Q: The target is cytochrome c from Bacteroidota: MKKSLLLLLPVLMLYGCSQNTEKTGETASTEEMPKTSDYDPERGEGKFDKVEIAEKLDTKMAAGGKEVFDLKCSSCHKLTDEKLVGPGWKGVSTRHKPEWIMNFITSPDAMIDKDPKVQAQLELCLVRMPNQNLSDDDARNILEFMRQNDGVQ

The starting minibinder is: QYTQEDENDVDEQIDLYKRAYKLEKAGAENLSGEERRALRQYRRRMLELRREFRRKRRERLRELRQQ

Co-folded model of the target and the binder:
């Protein structure tokens, strides 16, 4: 009879997790851990082996990245360490290598089944990051915006 | 629902994964007996954590249904 508003945050988390559960549906998982050597946790999985980063911030890329963030990312992510739907972006450019970031934001589906952090968060938080169909240029601009947000000049 | 204990458990899982990754990349023939035992312990603990994450997920879904 009532559903109260269990408050917006929990309801949102439940809804996302329910959709994930329906889509991923496979239940008969057997419990040997796959070999960890099949997936490099520093690189991630995707087409990016090496991402060139200049010492100085590229302010045009960062501005382009901010535009993409405002349009596609801000509804789920804060620029602080605060969690909204997904984790906040404070410190993200120092916690992960550029290759990991580029691979994850351009091909999240490829990493959801392999990355131990993404898998643990999916199991515990019940929220899946959708594929945003970012171009490589948009992804690189977002990375530079992350660097700007983390204090690179 | 996502707690500090969850964050700590996720961090442990990541650390265990990285430790196991290093040993597995070195190759089984290059591991000492202690390293082989450590690798087995890391993998066992990782499986325990994954089971705990799944258990917490089911419990949290059940709690939301009871509201």
């Amino acid at each position: 009879m009532k559903k109260s508003l269990l408050l917006l945050l929990p309801v949102l988390m439940l809804y996302g997790c329910s959709q994930n559960t329906e889509k991923t549906g496979e239940t008969a998982s057997t419990e040997e851990m796959p070999k960890t050597s099949d997936y490099d946790p520093e690189r991630g999985e995707g087409k990016f082996d090496k991402v060139e980063i200049a010492e100085k911030l590229d302010t045009k890329m960062a501005a382009g990245g901010k535009e993409v963030f405002d349009l596609k990312c801000s509804s789920c992510h804060k620029l602080t360490d605060e969690k909204l739907v997904g984790p906040g972006w404070k410190g993200v450019s120092t916690r992960h290598k550029p290759e990991w970031i580029m691979n994850f934001i351009t091909s999240p589906d490829a990493m959801i089944d392999k990355d131990p952090k993404v898998q643990a968060q999916l199991e515990l938080c019940l929220v899946r990051m959708p594929n945003q169909n970012l171009s490589d240029d948009d992804a690189r601009n977002i990375l530079e915006f992350m660097r700007q947000n983390d204090g690179v000049q | 629902q996502y707690t500090q204990e969850d964050e700590n458990d996720v961090d442990e899982q990541i650390d265990l994964y990285k430790r196991a990754y290093k040993l597995e990349k070195a190759g089984a023939e290059n591991l000492s007996g202690e390293e082989r035992r450590a690798l087995r312990q890391y993998r066992r603990r990782m499986l325990e954590l994954r089971r705990e994450f799944r258990r917490k997920r089911r419990e949290r879904l059940r709690e939301l249904r009871q509201q």

A: All structures and binding effects here are predictions from modelled interfaces, not measurements.

Q: Does Glu24Arg with Leu47Asp cost the binder anything?

A: Yes, predicted binding falls, so the starting design remains the baseline. Glu24 hydrogen-bonds to the target's Thr36 and to the backbone of Thr36 and Ser37, whereas arginine only rests against Ser37. Asp47 loses leucine's contacts with target Glu31 and Met33, and the binder shifts. Either mutation could be responsible.

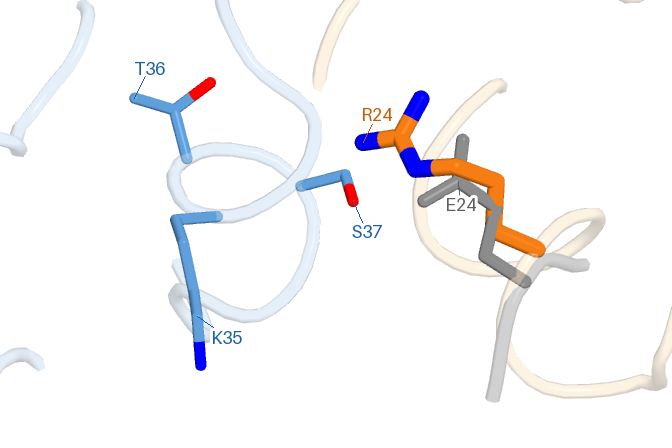
Glu24Arg, with the old side chain gray, the new one orange, and target Lys35, Thr36 and Ser37 blue. Here and below, any dashes link polar atoms that lie close in one sampled model; some don't hold up in repeat predictions, and the text doesn't count them.

Q: Is Tyr17Gln with Leu47Val favourable or unfavourable?

A: Strongly unfavourable in the prediction, with no reliable placement of the binder. Tyr17 normally lies against target Thr36, Tyr39, Pro41 and Pro116. Glutamine lacks its broad ring and valine has less reach than leucine, so both may remove packing.

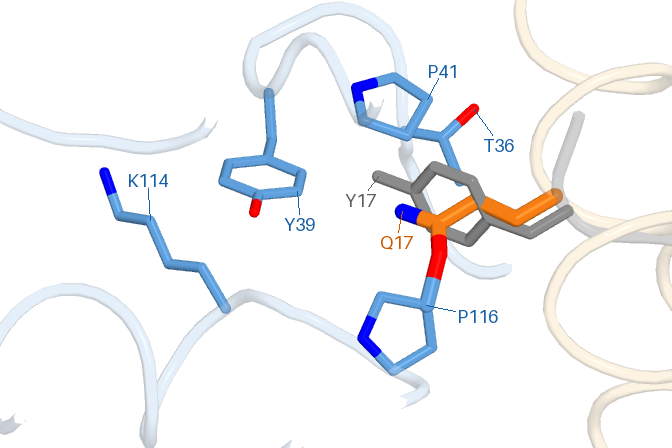
Tyr17Gln beside target Thr36, Tyr39, Pro41 and Pro116.

Q: What does Tyr17Leu alone do to affinity?

A: It sharply reduces predicted affinity, and again no convincing complex emerges. Hydrophobicity alone seems insufficient here: leucine offers neither a flat aromatic face for the target's prolines nor a hydroxyl for its backbone.

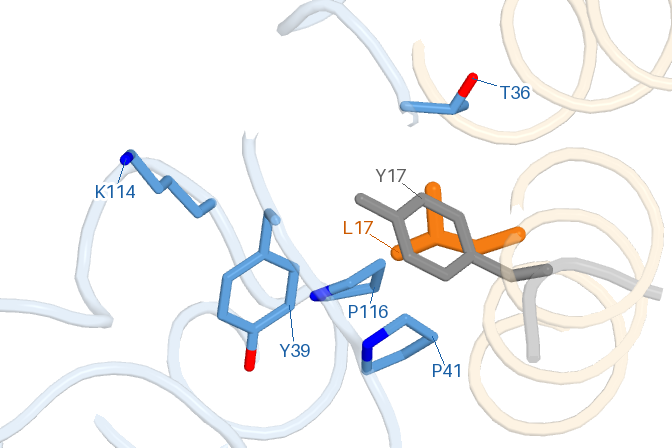
Tyr17Leu beside target Thr36, Tyr39, Pro41 and Pro116.

Q: Is the Gln66Arg variant a downgrade from the baseline?

A: No, it is a predicted upgrade and becomes the baseline. Position 66 lies near the end of the binder's second helix, where neither side chain keeps hold of the target. The contacts do not explain the gain.

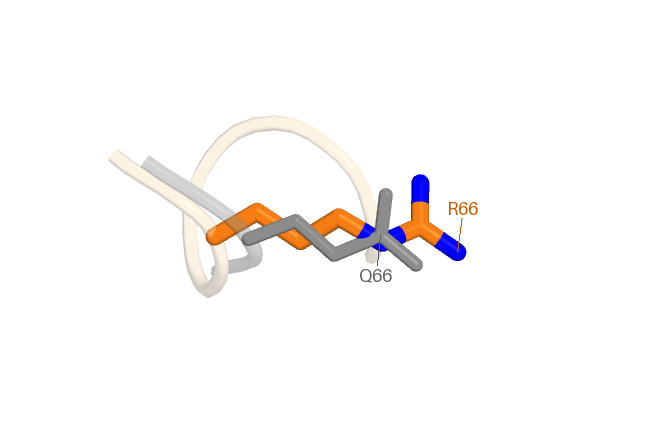
Gln66Arg, with the old binder laid onto the new pose and no target residue close enough to draw.

Q: What happens to binding with Arg57His?

A: Predicted binding drops steeply, and the binder's position becomes uncertain. Arg57, on the second helix, lies along target Glu123 and Leu126 and hydrogen-bonds to the backbone of Leu122. Histidine is shorter and mostly uncharged, so it probably cannot span that surface.

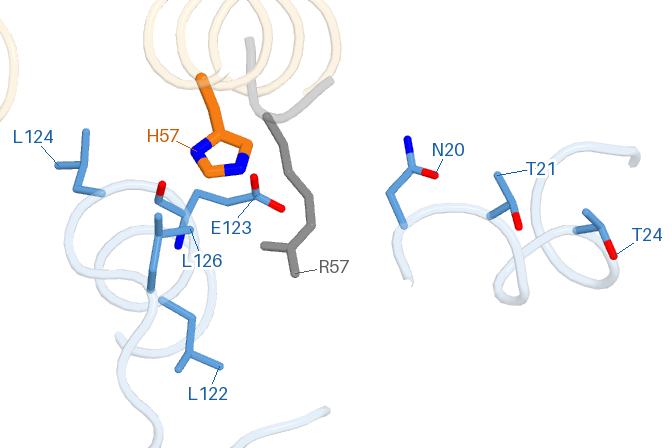
Arg57His with target residues including Leu122, Glu123, Leu124 and Leu126.

Q: Is there a cost to Ala20Leu with Leu47Gln?

A: Yes, a large predicted cost, with no dependable binding arrangement. The binder's Ala20 sits against target Thr36 and hydrogen-bonds to it through its own backbone. Leucine may crowd that approach, while glutamine puts a polar group by target Met33. Their effects cannot be separated.

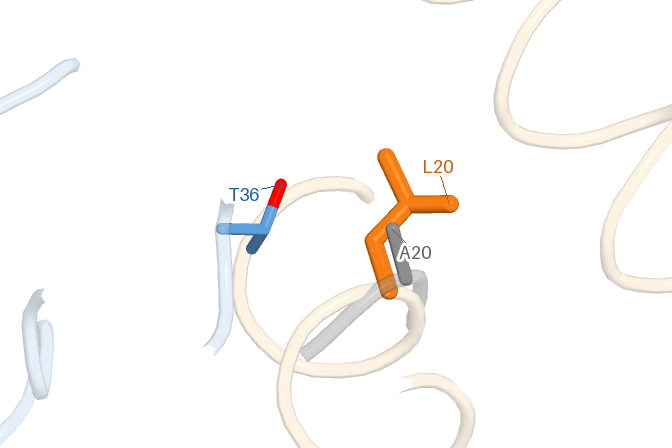
Ala20Leu beside target Thr36.

Q: Does Ile14Trp with Arg60His favour binding?

A: No, the pair is predicted to be unfavourable. Trp14 keeps isoleucine's contacts with target Pro116 and Lys117 and adds Pro41, His96 and Asp115. However, His60 trades a hydrogen bond to the target's Leu124 backbone for contact with Leu126, and binder Lys18 loses its salt bridge to target Glu42. Touching more residues need not improve an interface.

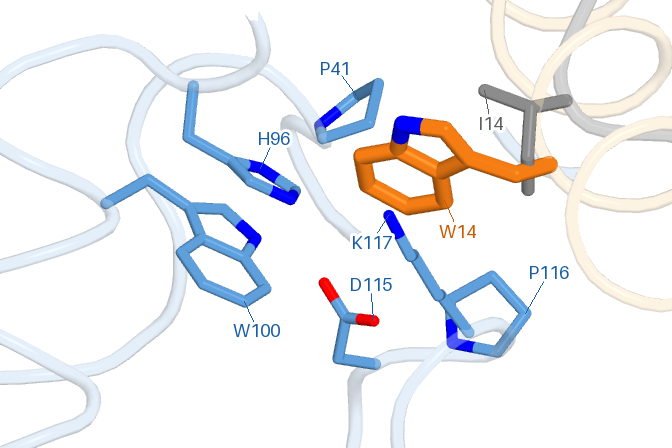
Ile14Trp among target Pro41, His96, Trp100, Asp115, Pro116 and Lys117.

Q: How does Glu24Tyr affect affinity?

A: It greatly reduces modelled affinity. Tyrosine only grazes target Thr36 and Asp38, and glutamate's hydrogen bonds disappear. Binder residues Tyr17, Ala20 and Tyr21 also lose their hydrogen bonds to Thr36, suggesting that the carboxylate holds this target loop against the first helix.

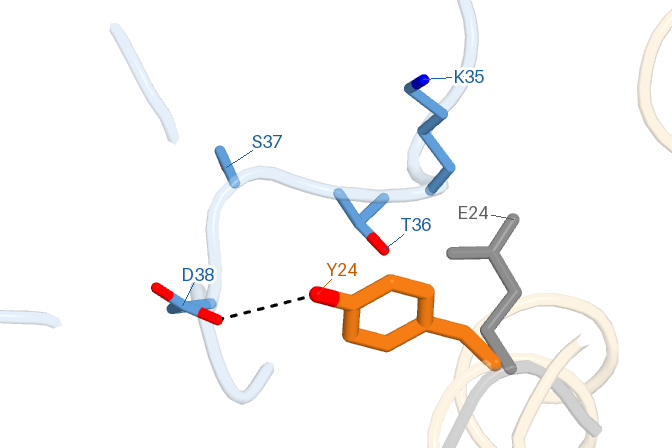
Glu24Tyr beside target Lys35, Thr36, Ser37 and Asp38.

Q: Should Glu24Tyr combined with Leu61Gln count as a downgrade?

A: Yes, a severe predicted downgrade, leaving no trustworthy pose. Glu24Tyr is already damaging alone. Glutamine may also weaken the hydrophobic contact between binder position 61 and target Leu126, but its share is unclear.

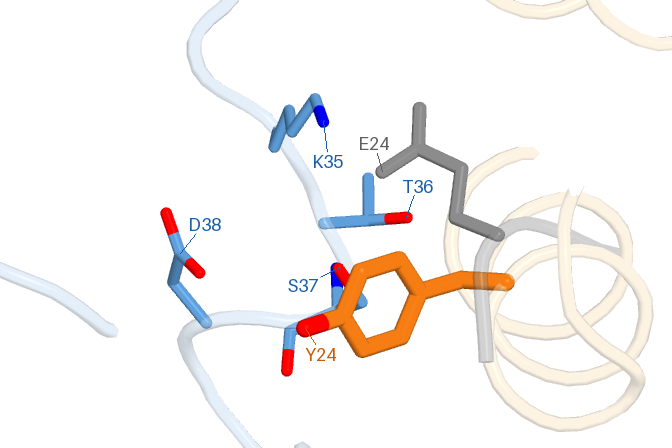
Glu24Tyr, with the variant laid onto the earlier pose, near target Lys35, Thr36, Ser37 and Asp38.

Q: Suppose Arg50Leu goes in. What happens?

A: Computed binding decreases sharply. Arg50, on the second helix, forms a salt bridge with target Glu31 and leans on Met33. Leucine has no charge and only brushes Met33, while binder Arg43 loses its hydrogen bond to the target's Pro34 backbone. Both length and charge may matter.

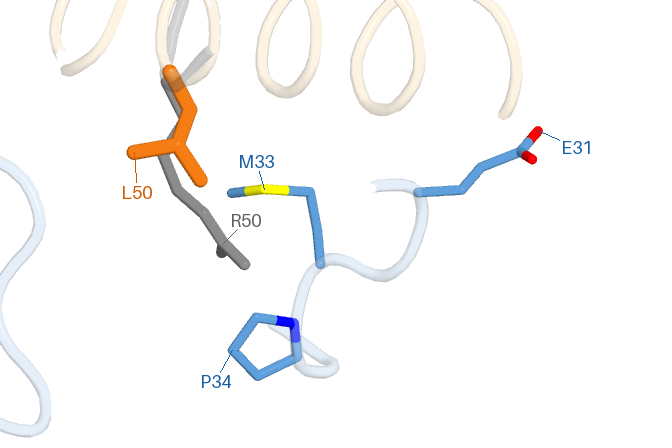
Arg50Leu beside target Glu31, Met33 and Pro34.

Q: Does Phe53Met cost any binding?

A: Yes, a great deal in the prediction. The binder's Phe53 covers Ala120, Glu123 and Leu124 on a target helix, and methionine keeps only Ala120 and Leu124. Binder Tyr2 and Val10 gain contacts, but Ala20 lets go of target Thr36. The rigid ring may help seat the whole binder.

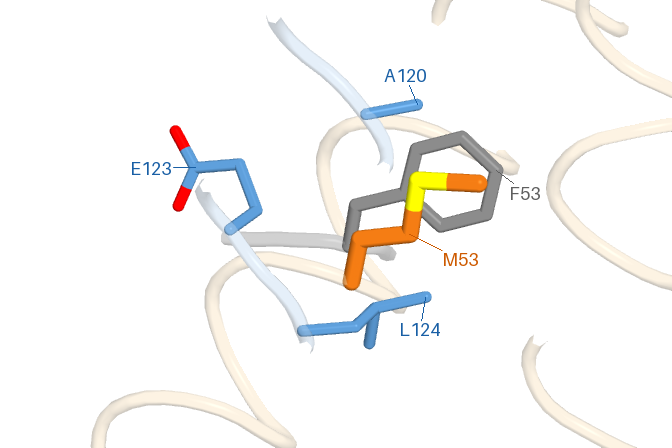
Phe53Met against target Ala120, Glu123 and Leu124.

Q: Is Leu47Phe with Arg57Gln favourable or unfavourable?

A: Highly unfavourable, as modelled. Phe47 keeps target Met33 but loses Glu31, and Gln57 touches target Leu124 in place of arginine's partners. The binder shifts, and its Tyr17 and Ala20 lose hydrogen bonds to target Thr36. This fits a need for arginine at 57, though Phe47 may contribute.

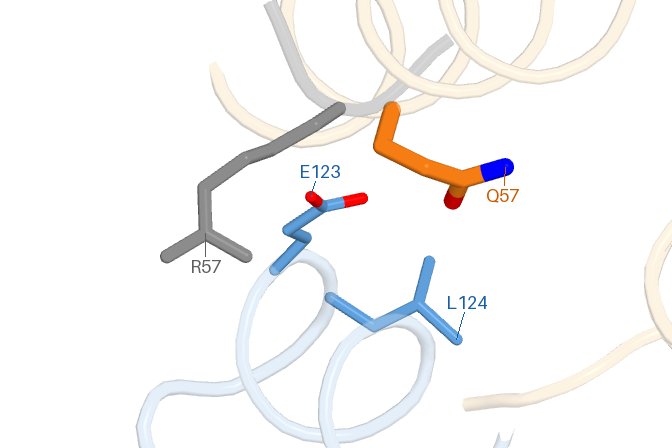
Arg57Gln, with the old binder laid onto the new pose, near target Glu123 and Leu124.

Q: What do Phe53Met and Arg54Tyr together do to affinity?

A: They lower predicted affinity substantially. Met53 again loses target Glu123, while Tyr54 gives up a salt bridge to target Glu31 and scarcely reaches Glu123. Tyrosine does not rescue Phe53Met, but its own cost is unknown.

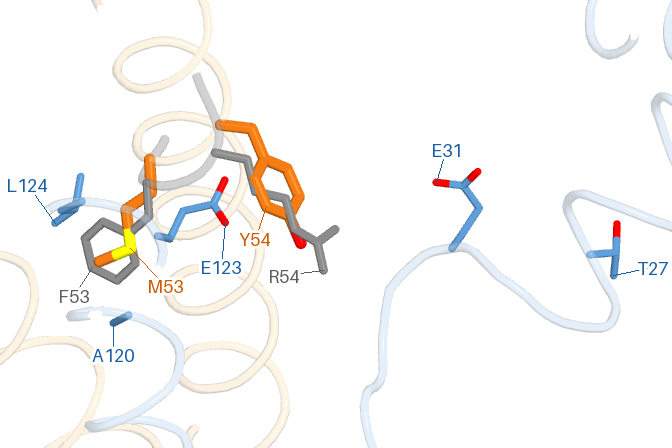
Phe53Met and Arg54Tyr with target Thr27, Glu31, Ala120, Glu123 and Leu124.

Q: Is Ala20Glu a step down from the baseline?

A: Yes, a large predicted step down. Glutamate loses alanine's hold on target Thr36, and binder Tyr17 and Glu24 each lose an interaction with that residue too. As with the leucine variant, the likely problem is too little room for a larger side chain.

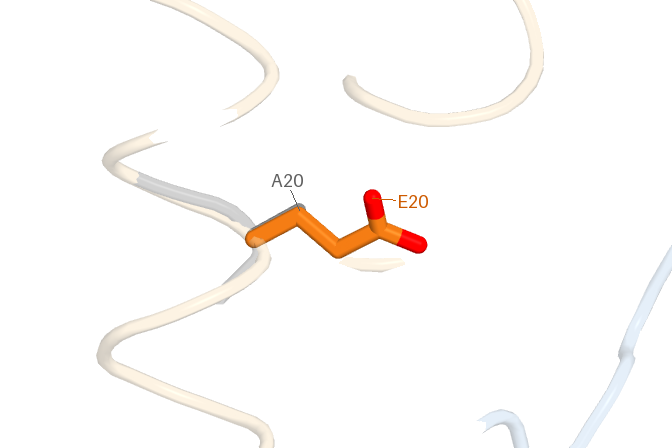
Ala20Glu, with the old binder laid onto the new pose and no target residue close enough to draw.

Q: What happens with Glu29Asp and Leu64Arg?

A: Predicted binding increases, and both join Gln66Arg in the baseline. Position 29, in a binder loop, makes no lasting target contact either way. Position 64 swaps a faint touch on target Leu126 for one on Cys125. Elsewhere, binder Tyr2 gains target Gln121 and Leu126 but loses Cys125, and other contacts also come and go. None clearly explains the gain or credits one mutation.

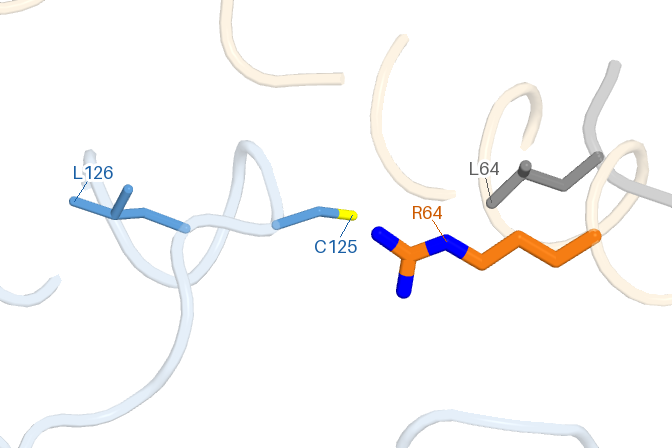
Leu64Arg near target Cys125 and Leu126.

Q: Do Lys25Ile and Leu61Phe cost anything?

A: Yes, much of the predicted binding is lost. Lys25 lightly touches target Ser37, as Leu61 does Cys125, and neither replacement keeps that contact. Binder Arg57 and Arg60 also lose hydrogen bonds to the target backbone, so the damage may be indirect.

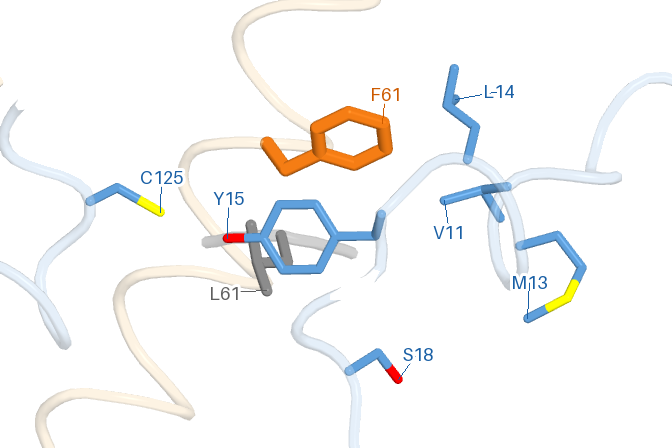
Leu61Phe with target residues including Met13, Leu14, Tyr15 and Cys125.

Q: Is Glu24Gly favourable for binding?

A: No, it is predicted to be very unfavourable. Glycine has no side chain to hydrogen-bond with target Thr36 and Ser37, and binder Tyr21 also loses its bond to Thr36. Glycine may loosen the helix, but the missing carboxylate is what all the position 24 variants share.

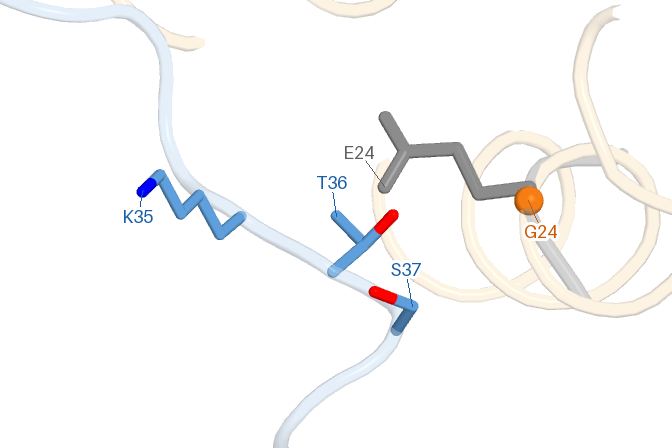
Glu24Gly beside target Lys35, Thr36 and Ser37.

Q: What does Arg60Pro do to affinity?

A: It cuts expected affinity sharply. Arg60 hydrogen-bonds to the target's Leu124 backbone and rests on Cys125, and proline does neither. Binder Arg57 also loses its bond to target Leu122. Lacking a backbone amide hydrogen, proline may distort the second helix as well.

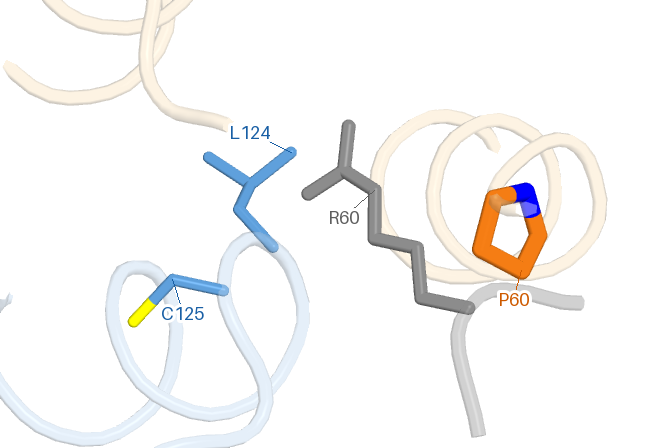
Arg60Pro near target Leu124 and Cys125.

Q: Is the Gln13Tyr variant a downgrade?

A: No, it is a predicted upgrade and is kept. Gln13, on the first helix, has no stable target partner, whereas tyrosine reaches both Met33 and Pro116. Its ring plausibly links these nonpolar target patches. Binder Arg57 and Leu61 also regain contact with target Leu126, although Arg57 loses its bond to Leu122 and Phe53 its contact with Glu123.

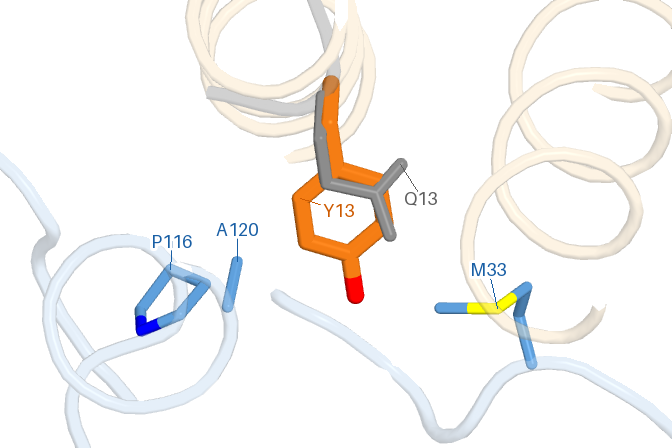
Gln13Tyr among target Met33, Pro116 and Ala120.

Q: Which design is best overall?

A: The one carrying Gln13Tyr, Glu29Asp, Leu64Arg and Gln66Arg. It has a confidently modelled interface and is predicted to bind far better than the start.

Its sequence is: QYTQEDENDVDEYIDLYKRAYKLEKAGADNLSGEERRALRQYRRRMLELRREFRRKRRERLRERRRQ

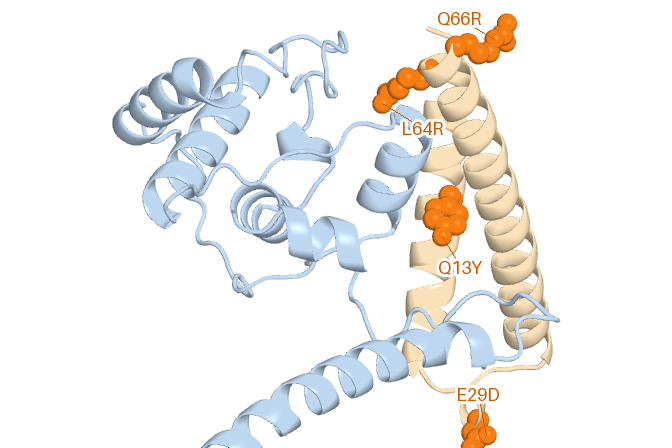
The final complex, with the target pale blue, the binder pale orange and the side chains that differ from the start as orange spheres.

Q: What does this target want from a binder?

A: The predictions favour gripping both the target's loop from Glu31 to Glu42 and its stretch from Pro116 to Leu126. On the binder's first helix, that means tyrosines at 13 and 17 for packing, a small alanine at 20, and glutamate at 24 to hydrogen-bond with target Thr36. Tyr17's hydrogen bonds are absent from the best design, so its ring probably matters more.

On the second helix, they favour Phe53 against target Ala120 and Leu124, and long arginines: Arg50 by target Met33, Arg57 along Glu123 and Leu126, and Arg60 at the Leu124 backbone. The binder's Leu47, Arg54 and Leu61 seem worth keeping, though they change only in paired mutations. Arginines near the binder's C-terminus accompany gains without a clear structural reason.

The predictions disfavour bulk at 20, losing the carboxylate at 24, replacing the rings at 17 or 53 with nonaromatic side chains, shortening the interface arginines, and proline at 60.